# Refining a minibinder against a bacterial GAF domain

The target, a bacterial GAF domain-containing protein: MNQAKRLSALLNGEDDPIATLANAAAFLYQELDDLNWCGFYLFRAEKDALVVGPFQGKPACTRIAVGRGVCGTAFARNESVRVGNVHEFAGHIACDGASNSELVVPLRDEDGVPFAVLDLDSPTLNRFSAEDQRRVEESAAIIEKRIRSI

The starting minibinder, 77 residues long: VATREQVLNYRNMFINVAEKQLIKAGYTPKAIRLYREVRRELIEIAEKVIREGKYTVAEAYDMLKRAFKRFMRELRQ

The predicted pose of the binder on its target:
Amino acid sequence: MNQAKRLSALLNGEDDPIATLANAAAFLYQELDDLNWCGFYLFRAEKDALVVGPFQGKPACTRIAVGRGVCGTAFARNESVRVGNVHEFAGHIACDGASNSELVVPLRDEDGVPFAVLDLDSPTLNRFSAEDQRRVEESAAIIEKRIRSI
Amino acid sequence: VATREQVLNYRNMFINVAEKQLIKAGYTPKAIRLYREVRRELIEIAEKVIREGKYTVAEAYDMLKRAFKRFMRELRQ
């Protein structure tokens, strides 16, 4: 059974958004090799920021301003952002010094408006290929669909 | 109070999402008309928010989002 089907089965029937995101982060953290962080940041309009949600890894920044860092940029652009070397990314926010590459994928509501991002960090430069991005985007689509149904 | 940069960023985000919805709709005359209307409204809302200088980020975001959601409802009719 491929990764997407196993994730969908794991999340099936769960009606709590925190539980859904918590298990999704744990699943991806265990499925993908060579991650030092995997989790969600949730948009809070009143804060103009992404606030840390469920995750696996070391403690992280609790707030990331919209438009700042890889996460804030991905959210503001409403696009996946794949960074081969985070130290070369303009405006990078170093929440964990062990991170060397990063992939951030927005989660969107039914109208395409972003409400969160999925953030994956690795201590390895260039950890995330274009194919890795596509597979993570497939997982993000499963997760956002479950969140929309709650 | 929301800054000019914050307001323009959210304005642009909603314009971009609206454009993606126009593409998904297939550029029908109805979808083109509705997109032009919501883009104009989003620009006008952003200008009003910036000019008046009395809105929080949450209020500005809500104003822009409401215009976008009306566009989506009309697009689906």

Helices 1 and 3 of the binder lie across the site. At one end, binder Q6, Y10, V57 and Y61 gather around target F43, A45, D48 and V66. At the other, the binder meets a target loop running from D109 to P114, which is acidic at first and then nonpolar.

All structures and outcomes here are model predictions, and none comes from an experiment. Each step makes substitutions in the parent, the best design so far, and is judged against it.

## The two ends of the site

Step 1, Q21H/Y61V, scores far below the parent. Histidine at binder position 21 keeps glutamine's hydrogen bond to the backbone of target D111 and also rests against that residue. Valine at 61, however, cannot reach target F43 and A45 as tyrosine does. Losing the ring is the likelier cause, though neither substitution is tested alone.

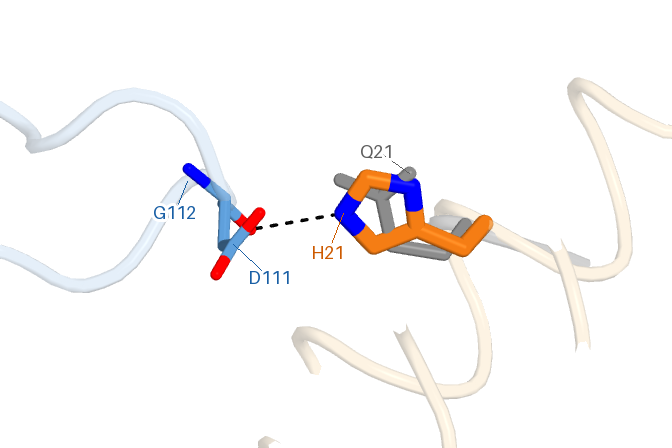
Q21H beside target D111 and G112, with the old side chain in gray, the new one in orange and target residues in blue. Throughout, dashed lines are the polar contacts of just the one model drawn; the text counts only contacts that most of the models share.

With V57W in step 2, the modelled interaction gets much weaker. Binder V57 sits against target D48, and tryptophan keeps that contact while adding a hydrogen bond. The contacts do not explain the drop, but the large, rigid indole may be hard to accommodate here.

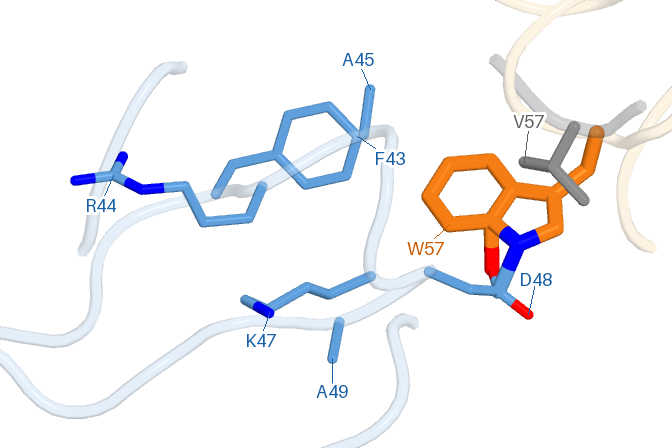
V57W among target F43, A45, K47 and D48.

In step 3, N9K/M13F makes the modelled interaction stronger. Binder N9 has no steady partner, whereas lysine forms a salt bridge with target D48, lies against target V66 and hydrogen-bonds to its backbone. Binder M13 touches only target P114, while phenylalanine also covers F75 and A76.

A positive charge suits the aspartate and a broad ring suits the nonpolar patch, so either could contribute. Binder V17 also shifts from target G112 to V113, and binder K20 no longer sits near the like charge of target R108. Both substitutions are carried forward in the new parent.

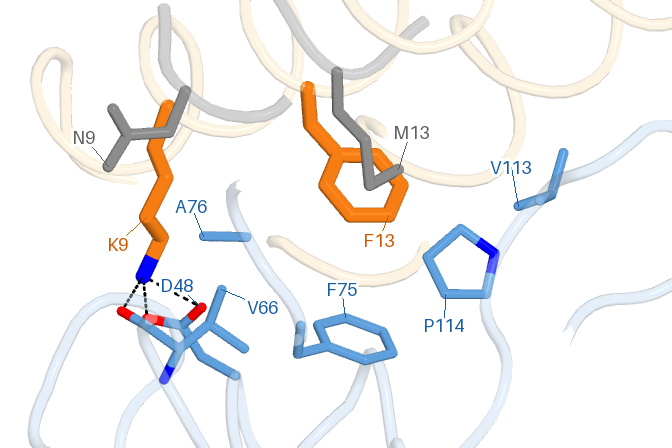
N9K near target D48 and V66, and M13F near target F75, A76 and P114.

## The face of helix 3

Step 4 tries F68A, and the score is about level with the parent's. Binder F68 leans on target D111 and V113, and alanine reaches neither. Binder Q21 and R76 also lose their hydrogen bonds to that loop's backbone. The phenyl ring apparently adds little, perhaps because it is a poor partner for an aspartate. The parent keeps F68.

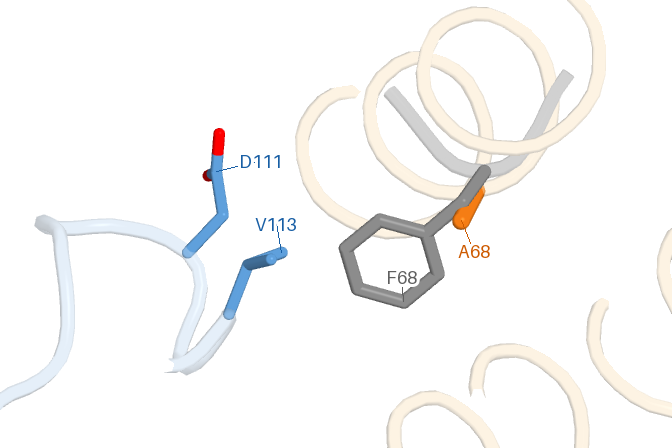
F68A opposite target D111 and V113.

V57M, in step 5, leaves the modelled interaction essentially unchanged. Methionine only grazes target A45 and D48, where valine sits firmly against D48. Taken with step 2, this suggests that position 57 accepts a flexible chain more readily than a bulky ring. Valine stays.

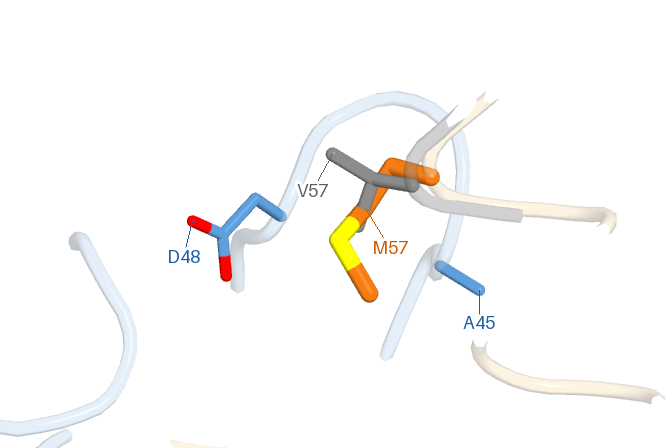
V57M next to target A45 and D48.

## Helix 1 and the surface beneath it

The modelled interaction gets weaker in step 6, with F13G/N16S. Glycine gives up the ring's contacts with target F75, A76 and P114, and serine loses the hydrogen bond that binder N16 makes to the backbone of target R77 in the parent. Glycine also tends to destabilize helices. The result fits a useful role for F13, but the two losses cannot be separated.

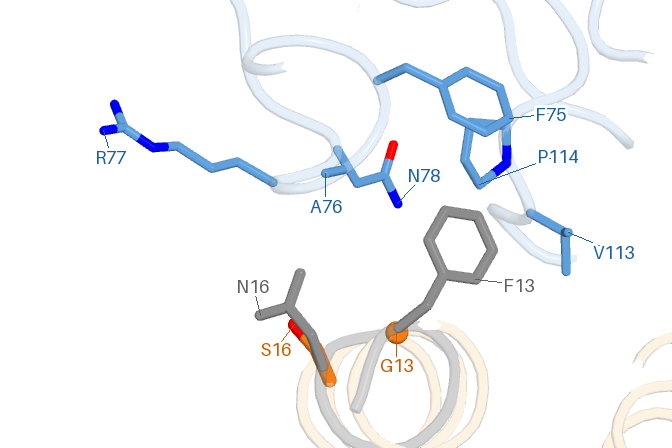
F13G and N16S facing target F75, A76, R77 and P114.

Step 7 makes the single substitution Y10F, which scores far below the parent. Binder Y10 rests on target F43 and V66 and donates a hydrogen bond to target D48. Phenylalanine keeps only the contact with F43. Since the two side chains differ by just a hydroxyl, that group probably both satisfies the carboxylate and holds the ring in position.

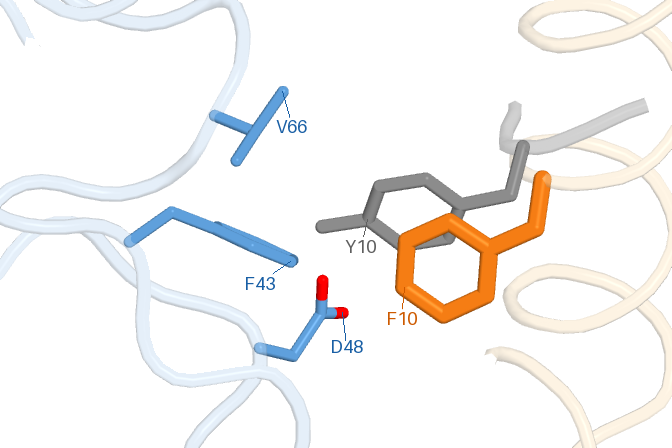
Y10F with target F43, D48 and V66.

N16D/Q21L follows in step 8, and the modelled interaction weakens sharply. Binder N16 loses its hydrogen bond to the backbone of target R77, and leucine at 21 only brushes target D111, whose backbone glutamine had bonded. Neither new side chain normally donates hydrogen bonds, and aspartate adds negative charge near an acidic surface. Q21 loses its bond harmlessly in step 4, so that loss alone seems an insufficient explanation.

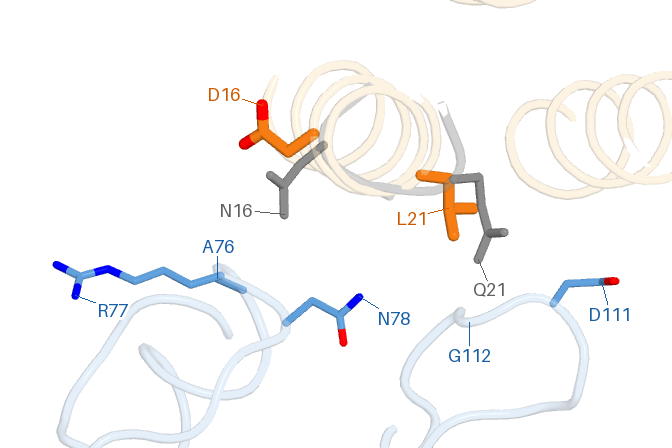
N16D near target R77 and N78, and Q21L near target D111 and G112.

## Polar contacts around the site

In step 9, K69Q scores about the same as the parent. Binder K69 forms salt bridges with target D109 and D111, while glutamine makes only glancing contact with D111. Exposed charge pairs compete with water, which may be why these are dispensable. The substitution is not kept.

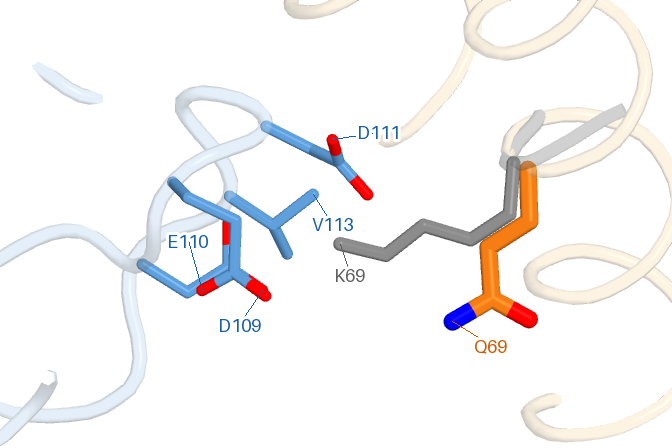
K69Q beside target D109, E110 and D111.

Step 10 combines N16Q/K20E, with no appreciable change in the modelled interaction. Glutamine at binder position 16 keeps the bond to the backbone of target R77, adds one to that of A76 and lies against R77. Binder K20 bonds to the backbones of target R77 and N78 and pairs with E79, whereas glutamate bonds only to N78. A gain at 16 may offset a loss at 20, or both may be neutral. The parent stands.

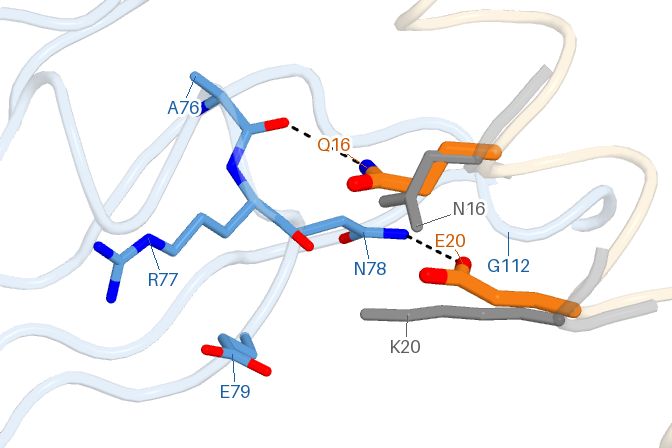
N16Q and K20E along target A76, R77, N78 and E79.

Q6H weakens the modelled interaction in step 11. Glutamine and histidine both touch target D48 and hydrogen-bond to it, so the contacts give no clear reason. The flexible amide may meet the carboxylate at a better angle than the ring can.

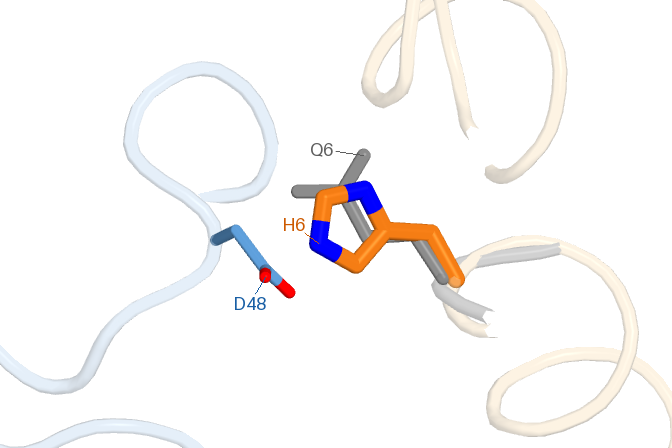
Q6H next to target D48.

Step 12, N16W, scores below the parent. Tryptophan preserves asparagine's bond to the backbone of target R77 and adds contact with that residue. Binder K20, however, now lies close to the positive charge of target R108. The indole's bulk may crowd its neighbours in a way that the slimmer glutamine of step 10 does not.

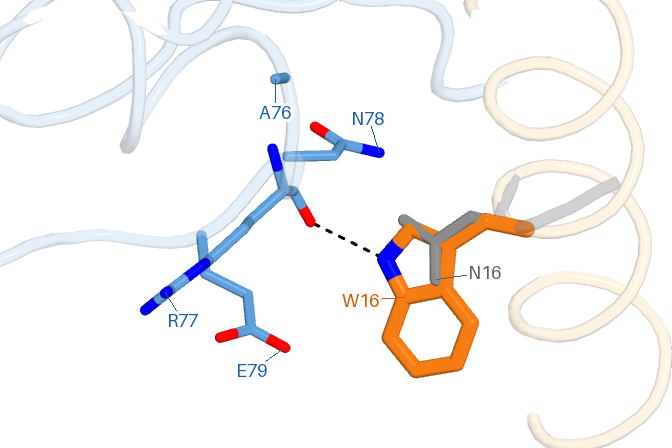
N16W against target A76, R77, N78 and E79.

## The target's loops

With V17S/R76G in step 13, the modelled interaction becomes far weaker. Serine loses binder V17's nonpolar contact with target V113. Glycine removes binder R76's salt bridge with target D111 and its bond to the backbone of E110. Binder Q21 and F68 let go of D111 too, so the hold on this loop loosens from both helices. Either substitution could be responsible.

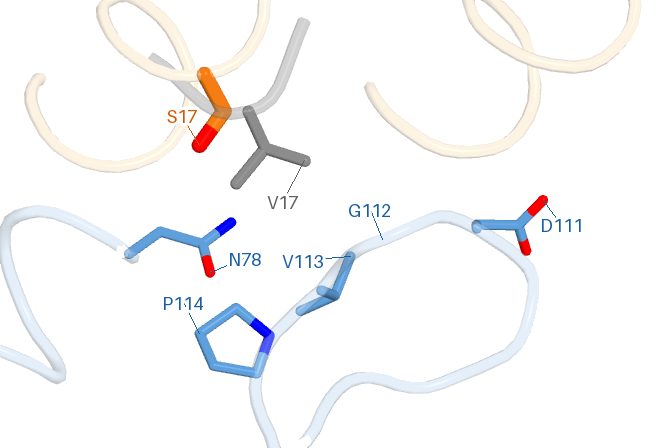
V17S near target G112, V113 and P114.

K9L/R76Q, in step 14, scores on a par with the parent and is not adopted. Leucine at binder position 9 still touches target V66 but gives up the salt bridge with D48 and the backbone bond to V66. Glutamine at 76 loses arginine's polar links and hardly reaches target D111.

Neither positive charge therefore seems essential. By inference, the drop in step 13 owes more to losing V17, or to placing glycine in a helix, than to losing the salt bridge.

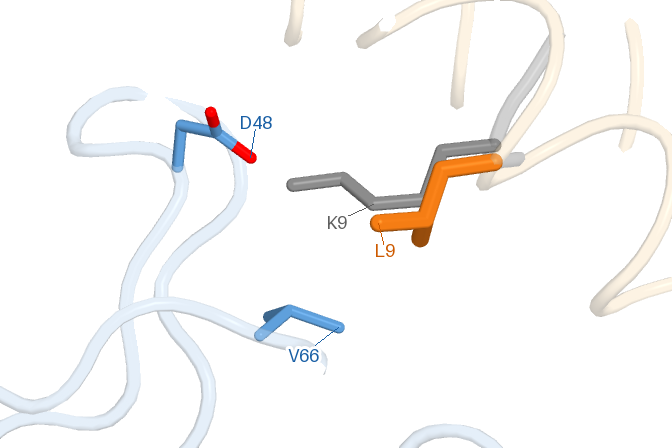
K9L beside target D48 and V66.

In step 15, K20L gives a weaker modelled interaction. Leucine only skims target N78, abandoning lysine's bonds to the backbones of R77 and N78 and its salt bridge with E79. Because glutamate is tolerated here alongside N16Q, the ability to hydrogen-bond may matter more than the sign of the charge.

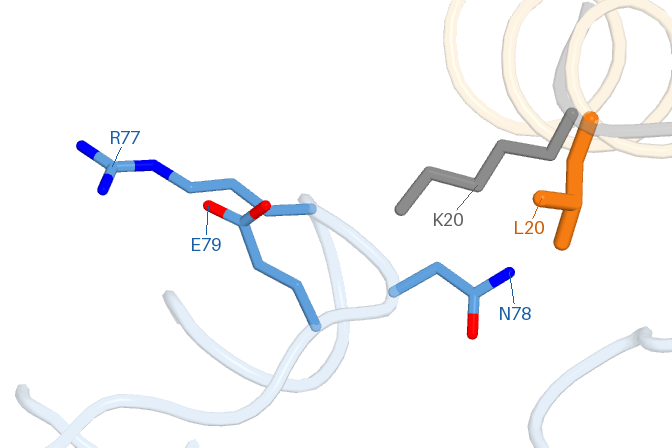
K20L facing target R77, N78 and E79.

Step 16, F68H, scores above the parent and is kept. Histidine retains phenylalanine's contact with target V113 and forms a hydrogen bond to the backbone of D111. Binder K65 takes over from K69 in pairing with target D109, while binder K9 and Q21 lose their backbone bonds. Since alanine here changes little, the gain plausibly comes from a polar ring that suits both the valine and the exposed backbone.

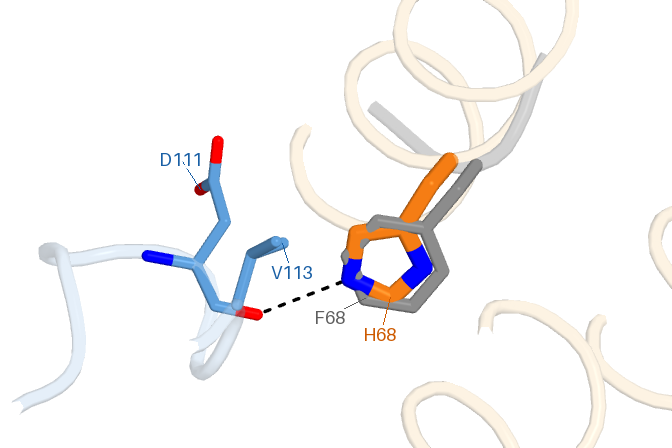
F68H opposite target D111 and V113.

## What this target wants from a binder

The best design carries N9K/M13F/F68H. It scores far above the starting design, and its interface is predicted with confidence.

The final sequence: VATREQVLKYRNFFINVAEKQLIKAGYTPKAIRLYREVRRELIEIAEKVIREGKYTVAEAYDMLKRAHKRFMRELRQ

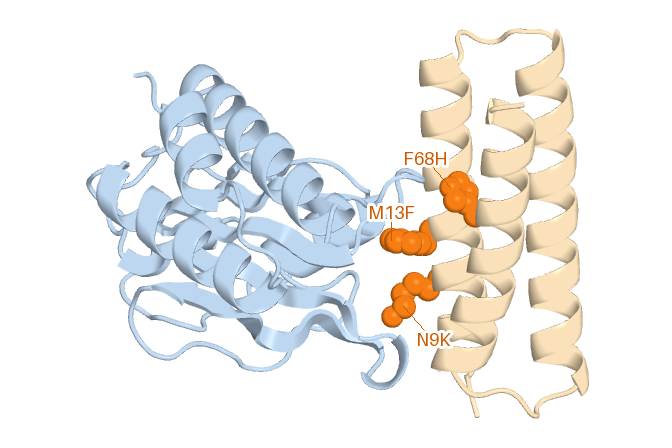
The final complex, with the target in pale blue, the binder in pale orange and side chains that differ from the start as orange spheres.

Around target D48, the predictions favor tyrosine at binder position 10, hydroxyl included, and glutamine at 6. Position 57 takes valine or methionine. Position 9 accepts lysine or leucine, both of which reach target V66. An aromatic ring at 61, covering target F43 and A45, looks worth keeping, though it is never changed alone.

Across target F75, A76, V113 and P114, the favored designs use nonpolar side chains, with phenylalanine at binder position 13 and valine at 17, again on the evidence of paired substitutions. Along the exposed backbone, the predictions favor hydrogen-bonding groups: an amide at 16, a polar side chain at 20 and histidine at 68. Glutamine is the safest choice at 21, since both pairs that replace it score far lower.

The salt bridges from binder positions 9, 69 and 76 appear replaceable. The predictions argue against tryptophan at 16 or 57, histidine at 6, leucine at 20 and phenylalanine at 10, and they give reason to be wary of glycine in either contacting helix.